User: What is the target, and where does the binder sit on it?

Expert: It is a Caudovirales tail fiber assembly protein from Roseovarius indicus. The site is mostly helical, with an alanine-rich stretch, several acidic side chains and an aromatic ring. The structures and binding outcomes here are all predictions, with no measurements behind them.

User: Here is the target: METMMRKAKIEDGVVVNVEAVNPDSIPDHARGWPECPKWVRKGCAYDDETFSEPEPEPVTADMIEDEAERRVNMVASDRMQGRLLAERQALSAKADKTFDEQARADEIDGAFADIAAIWAASDALIEQDPIPQDFQDDKHWP

And here is the starting minibinder, our first parent sequence: MRRRIKFKSKEIRKAYNAVLIAKFRTQGALSRELYELRNVLSREEYQAASDRKDEIIAAFDRELEEIAAQ

The two are predicted to dock like this:
């Protein structure tokens, strides 16, 4: 295909559509639309003959908690967490544990410590103003 | 998890959260190390390492209590 131009339909300062058109045969419906760069898409702002990216939507606490839950489930699924908790409680009820029982309790405590670290990181992110747009980056998480 | 502690400032809350994260990371690392050594260490050696882990975690908890009391 030969070189096509891109044109943006503007309504109330917002790009509502973008079309690739043949510069030698511009359709009537796009004749008045401004030409736009390749990066322009629906939702971009258009003001004073200038396109700009829309301001990114703020990151919400719910988005952080969803990411934390994803990472927590990588440690142990919800079902597994319930089983580990029940087992840990049974081990805590024993007055005298065997060596193997103590090692198992330590293993379970380690898994829940990993999970707790993730939730603590989630709380720390939620408290930032603004909450970082790059919240999914591993640098924010244990 | 719902927040249960009220802090006098954002700075104190940030300090508390940093220590809390460090506590849990340390507990997880030590617990994994103990688990990996469960068939290598004697029972006495395992118990001593577990006791040392508990003391390390208790130190974190004391620091957290001090921060929370501000």
């Amino acid at each position: 295909m030969e070189t096509m131009m891109r044109k943006a339909k503007i309504e109330d300062g917002v790009v509502v559509n973008v079309e690739a058109v043949n510069p030698d045969s511009i359709p009537d419906h796009a004749r008045g639309w401004p030409e736009c760069p390749k990066w322009v898409r629906k939702g971009c702002a258009y003001d004073d003959e200038t396109f700009s990216e829309p301001e990114p939507e703020p990151v919400t606490a719910d988005m952080i908690e969803d990411e934390a839950e994803r990472r927590v489930n990588m440690v142990a699924s919800d079902r597994m967490q319930g089983r580990l908790l029940a087992e840990r409680q049974a081990l805590s009820a024993k007055a005298d544990k065997t060596f193997d029982e103590q090692a198992r309790a330590d293993e379970i405590d380690g898994a829940f410590a990993d999970i707790a670290a993730i939730w603590a990181a989630s709380d720390a992110l939620i408290e930032q103003d603004p909450i970082p747009q790059d919240f999914q980056d591993d640098k924010h998480w244990p | 998890m719902r927040r249960r502690i009220k802090f006098k400032s954002k700075e104190i809350r940030k300090a508390y959260n940093a220590v809390l994260i460090a506590k849990f990371r340390t507990q997880g690392a030590l617990s994994r190390e103990l688990y990996e050594l469960r068939n290598v260490l004697s029972r006495e050696e395992y118990q001593a390492a577990s006791d040392r882990k508990d003391e390390i975690i208790a130190a974190f908890d004391r620091e957290l209590e001090e921060i929370a009391a501000q």

Might the mutant with N to Y at position 17 be expected to bind more poorly?

Expert: Yes, poorer binding is expected. N17, on the binder's first helix, hydrogen-bonds to the target's E127. With tyrosine, the binder has no reliable placement, perhaps because the ring is too large for a spot that suits a small amide.

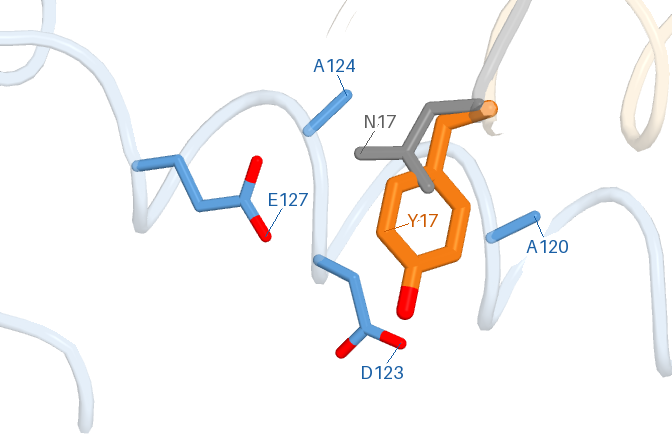
N to Y at position 17, overlaid on the parent's pose near A120, D123, A124 and E127, with the old side chain gray, the new one orange and target residues blue. Each close-up shows one of several predicted models, with close polar atoms joined by dashes; the text goes by what most predictions agree on, which may be fewer bonds.

User: Briefly, what is the expected effect of R to M at position 38?

Expert: It is expected to diminish binding greatly. The binder's R38, on the first helix, rests against the target's A103, and the mutant's docking is uncertain. Methionine keeps a long chain but drops the positive charge, which may matter on this acidic surface.

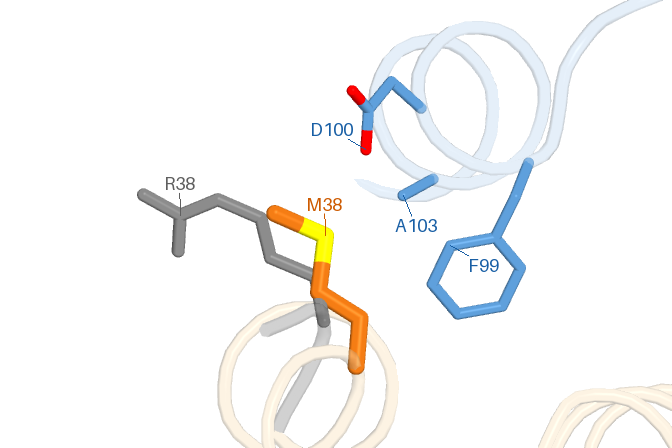
R to M at position 38, with the target's F99, D100 and A103.

User: Give me a call on Y to F at position 35: keep, cut or indifferent?

Expert: Indifferent; predicted binding is flat, so the parent stays. Y35, on the binder's first helix, lies against the target's E107 and hydrogen-bonds to it. Phenylalanine loses that bond but touches both A103 and E107, suggesting that the ring matters more than its hydroxyl.

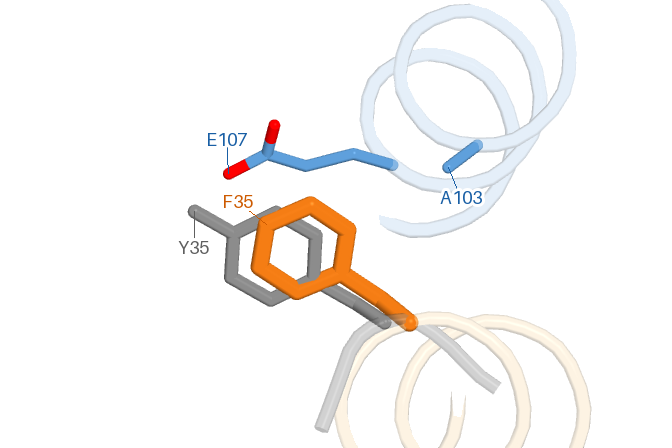
Y to F at position 35, with the target's A103 and E107.

User: With L to I at position 34, does the binder become less sticky?

Expert: Yes, much less sticky, by prediction. The binder's L34, on the first helix, only grazes the target's D106, yet the mutant finds no convincing pose. So faint a contact doesn't explain the loss, though isoleucine's branching near the backbone may disturb the helix.

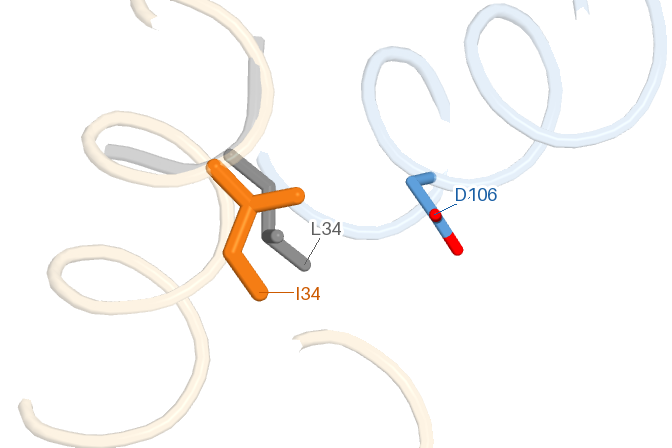
L to I at position 34, overlaid on the parent's pose beside the target's D106.

User: After L to A at position 34, how well does it bind?

Expert: Probably less well than the parent. Leucine's light touch on the target's D106 again gives way to an uncertain pose. Alanine favors helices but is small, so the two mutants together suggest that leucine's particular shape supports the binder's own packing.

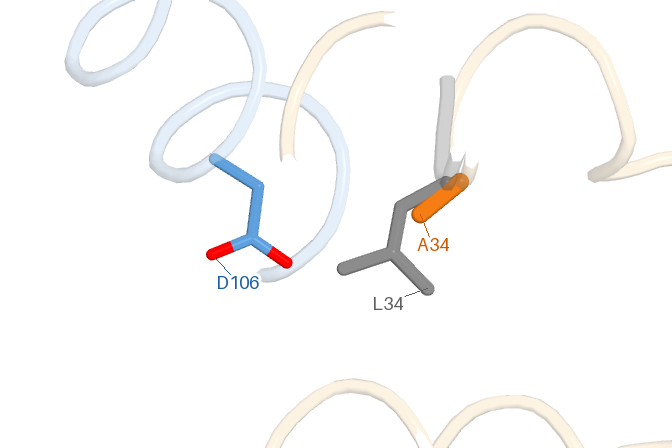
L to A at position 34, overlaid on the parent's pose beside the target's D106.

User: Might R to W at position 43 be expected to weaken binding?

Expert: No; it should bind better, and this mutant becomes the parent sequence. R43, on the binder's second helix, leans on the target's F99. Tryptophan keeps that contact and adds Q102, plausibly because its broad ring covers more surface and suits an aromatic neighbor.

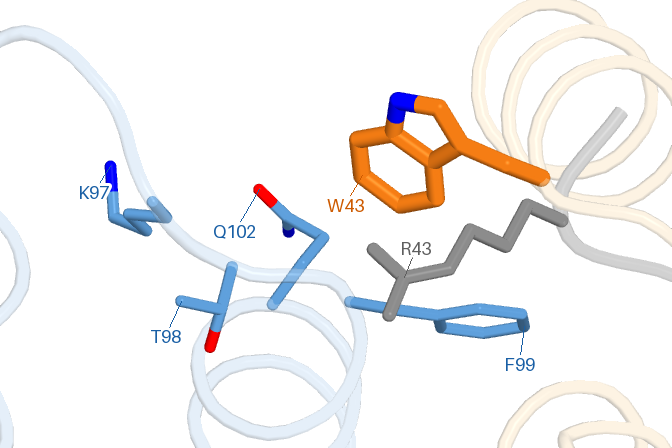
R to W at position 43, with the target's K97, T98, F99 and Q102.

User: In short, what should N to Y at position 17 do in this parent?

Expert: It is expected to diminish binding sharply. Here the binder's N17 merely brushes the target's A124, and tyrosine leaves the complex poorly defined. With no hydrogen bond to lose in this model, crowding seems the likelier cause.

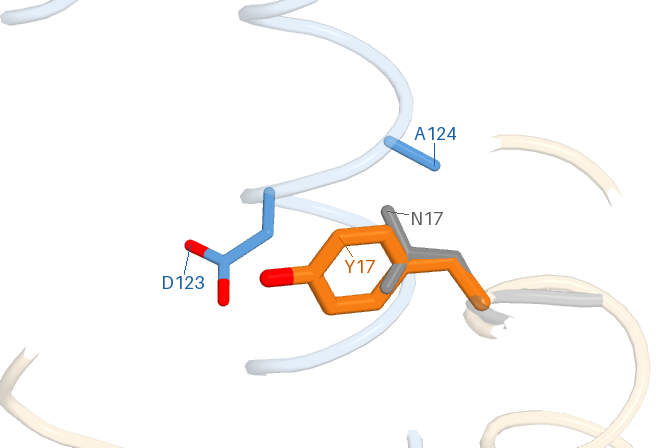
N to Y at position 17, overlaid on the parent's pose near the target's D123 and A124.

User: Keep, cut or indifferent on F to V at position 24?

Expert: Cut; predicted binding worsens greatly. F24, on the binder's first helix, covers the target's A116 and A117, while the valine mutant has no dependable placement. Alanines offer only short methyl groups, so the binder probably needs a large side chain to reach them.

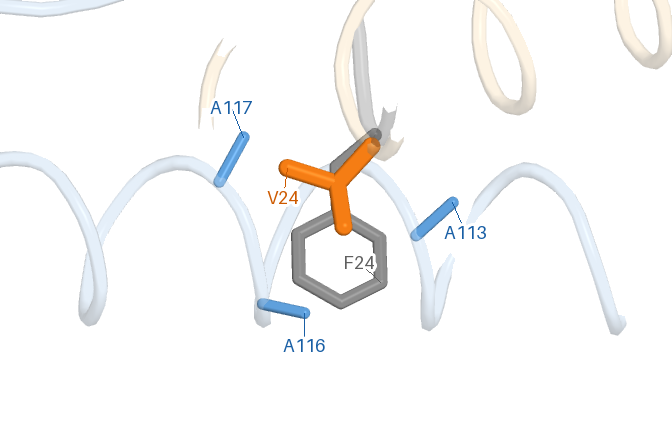
F to V at position 24, with the target's A113, A116 and A117.

User: Does W to Q at position 43 make the binder less sticky?

Expert: Yes, far less sticky in the prediction. The binder's W43 lies against the target's F99 and Q102, whereas glutamine makes no lasting contact. Arginine's flat tip can also sit on a ring, so all three residues fit a preference for a long reach and a broad face.

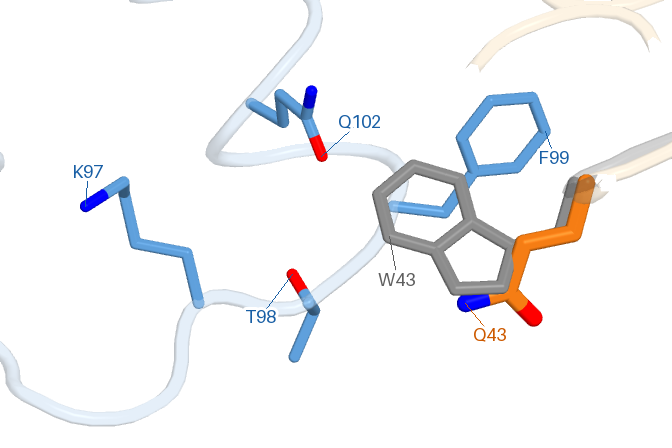
W to Q at position 43, with the target's K97, T98, F99 and Q102.

User: How well does it bind after Y to D at position 46?

Expert: Probably far less well than before. Y46, on the binder's second helix, nestles against the target's F99, A103 and D106 and hydrogen-bonds to D106. The mutant cannot be placed with confidence. Aspartate removes the ring and likely brings a repelling charge near D106.

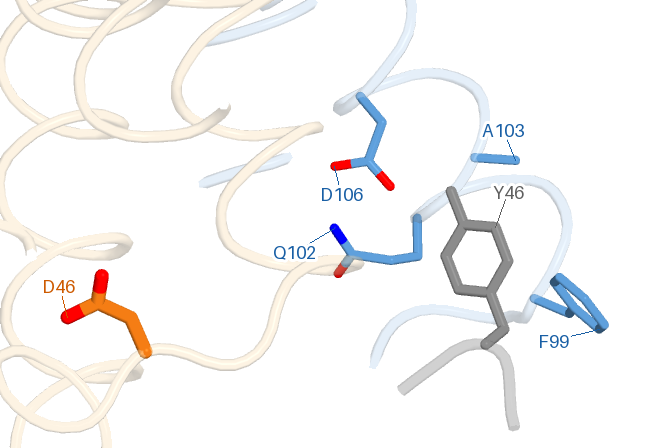
Y to D at position 46, overlaid on the parent's pose near the target's F99, Q102, A103 and D106.

User: Might L to M at position 20 be expected to bind more poorly?

Expert: Yes, much poorer binding is expected. The binder's L20, on the first helix, sits against the target's A120, and with methionine the docking is doubtful. Both are hydrophobic, so leucine's compact, branched shape may be what fits.

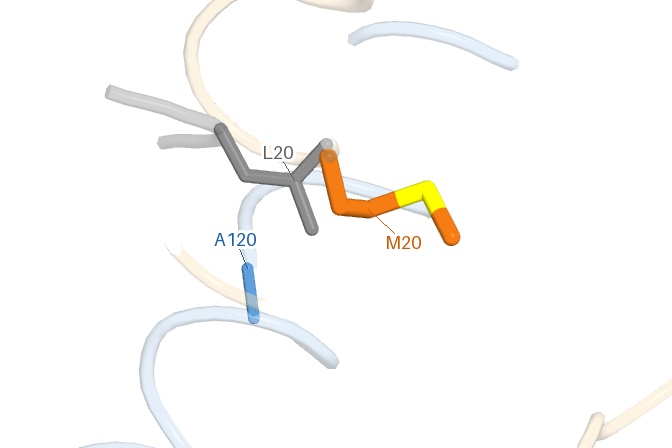
L to M at position 20, with the target's A120.

User: What is the expected effect of I to V at position 21?

Expert: It is expected to diminish binding substantially. I21, on the binder's first helix, meets the target's A120 and A121, but the mutant has no clear pose. Valine is just one carbon smaller, which suggests that this shallow surface tolerates little slack.

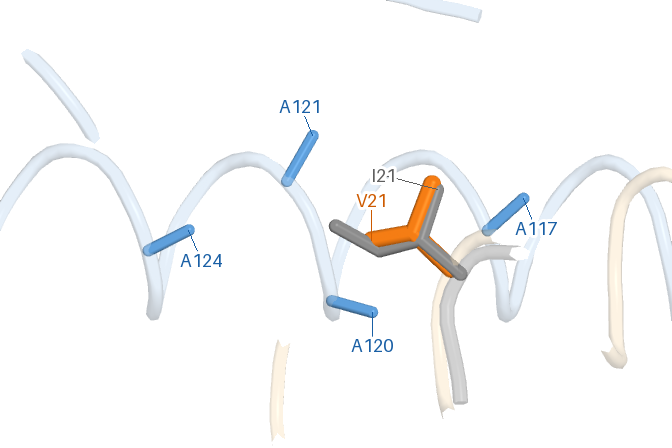
I to V at position 21, with the target's A117, A120, A121 and A124.

User: What is your call on R to N at position 32?

Expert: Cut; modelled binding is far worse. The binder's R32, on the first helix, forms a salt bridge with the target's D114. Asparagine is short and neutral, so it cannot replace that pairing, which may be why the mutant's placement is unreliable.

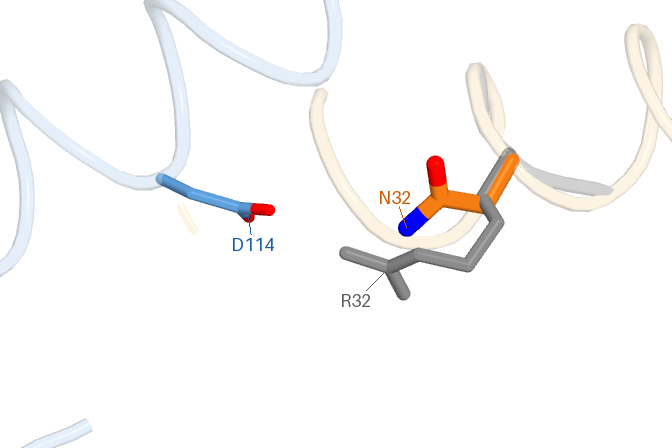
R to N at position 32, overlaid on the parent's pose beside the target's D114.

User: With R to K at position 25, is the binder less sticky?

Expert: No, it is predicted to be stickier, so this mutant becomes the parent sequence, with W43 retained. At this position on the binder's first helix, both residues touch P142 in a target loop. The contacts don't explain the gain, though slimmer lysine may fit more easily.

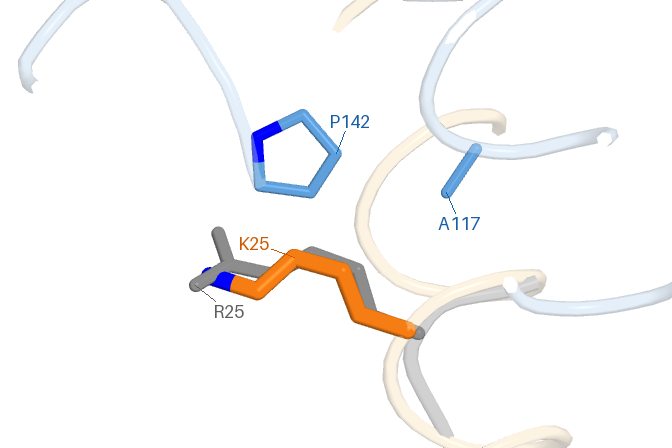
R to K at position 25, with the target's A117 and P142.

User: After N to Y at position 17 in this parent, how well does it bind?

Expert: Probably much less well than before. The binder's N17 hydrogen-bonds to the target's E127 here, and tyrosine again yields no trustworthy pose. The lysine at position 25 does not appear to make room for it.

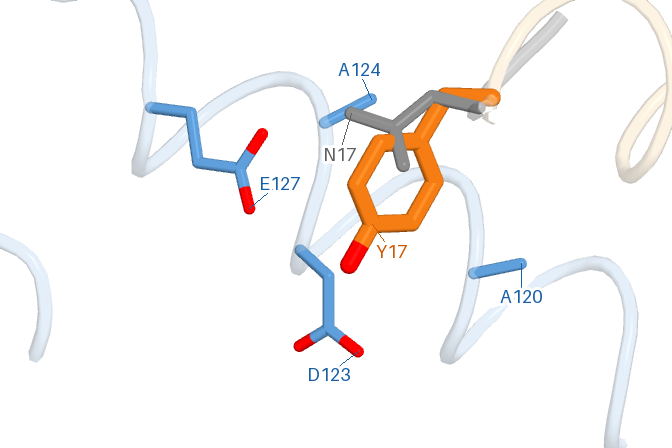
N to Y at position 17, overlaid on the parent's pose near the target's A120, D123, A124 and E127.

User: Might K to R at position 53 be expected to weaken binding?

Expert: No; it should bind better, and it joins W43 and K25 in the parent sequence. K53, on the binder's second helix, forms a salt bridge with the target's D106, and so does arginine. Its forked tip may grip the carboxylate better, although the unchanged pairing doesn't establish that.

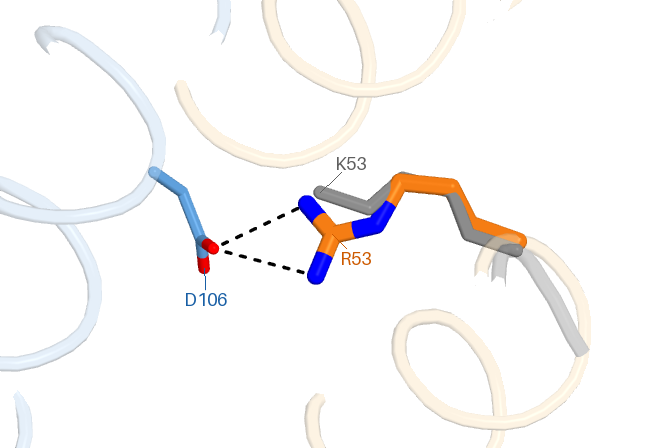
K to R at position 53, with the target's D106.

User: And what is the expected effect of N to Y at position 17 now?

Expert: It is expected to diminish binding greatly. The binder's N17 both touches the target's A124 and hydrogen-bonds to E127, while the mutant's pose remains unresolved. Tyrosine fares worse in every parent it enters, consistent with too little room for a ring.

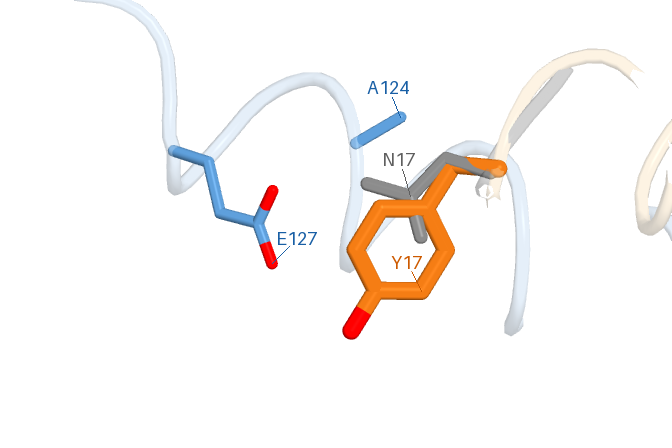
N to Y at position 17, overlaid on the parent's pose near the target's A124 and E127.

User: Which design comes out best overall?

Expert: The one combining R to W at position 43, R to K at position 25 and K to R at position 53. It is predicted to bind far better than the start, with a confidently modelled interface.

Its sequence is: MRRRIKFKSKEIRKAYNAVLIAKFKTQGALSRELYELRNVLSWEEYQAASDRRDEIIAAFDRELEEIAAQ

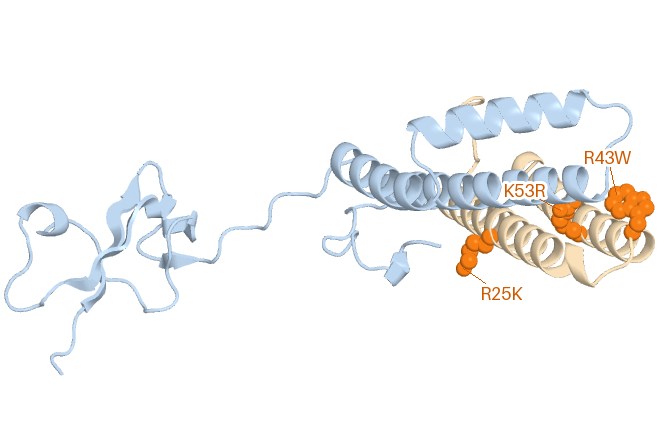
The final complex, with the target pale blue, the binder pale orange and side chains that differ from the start as orange spheres.

User: What does this target want from a binder?

Expert: The predictions favor closely fitting hydrophobic residues, the binder's L20, I21 and F24, over the target's alanines from A116 to A121. They also favor aromatics: W43 against the target's F99 and Q102, Y46 against F99 and A103, and tyrosine or phenylalanine at position 35 against E107.

The target's acids suit positive or polar partners: the binder's R32 for D114, R53 for D106, and N17 for E127, which also pairs with the untested R13. Elsewhere on the binder, the predictions prefer K25, L34 and R38.

They argue against tyrosine at position 17, aspartate at 46, glutamine at 43, removing the charge at 32 or 38, and shrinking or reshaping the hydrophobic side chains at 20, 21, 24 and 34, even by substitutions that look conservative.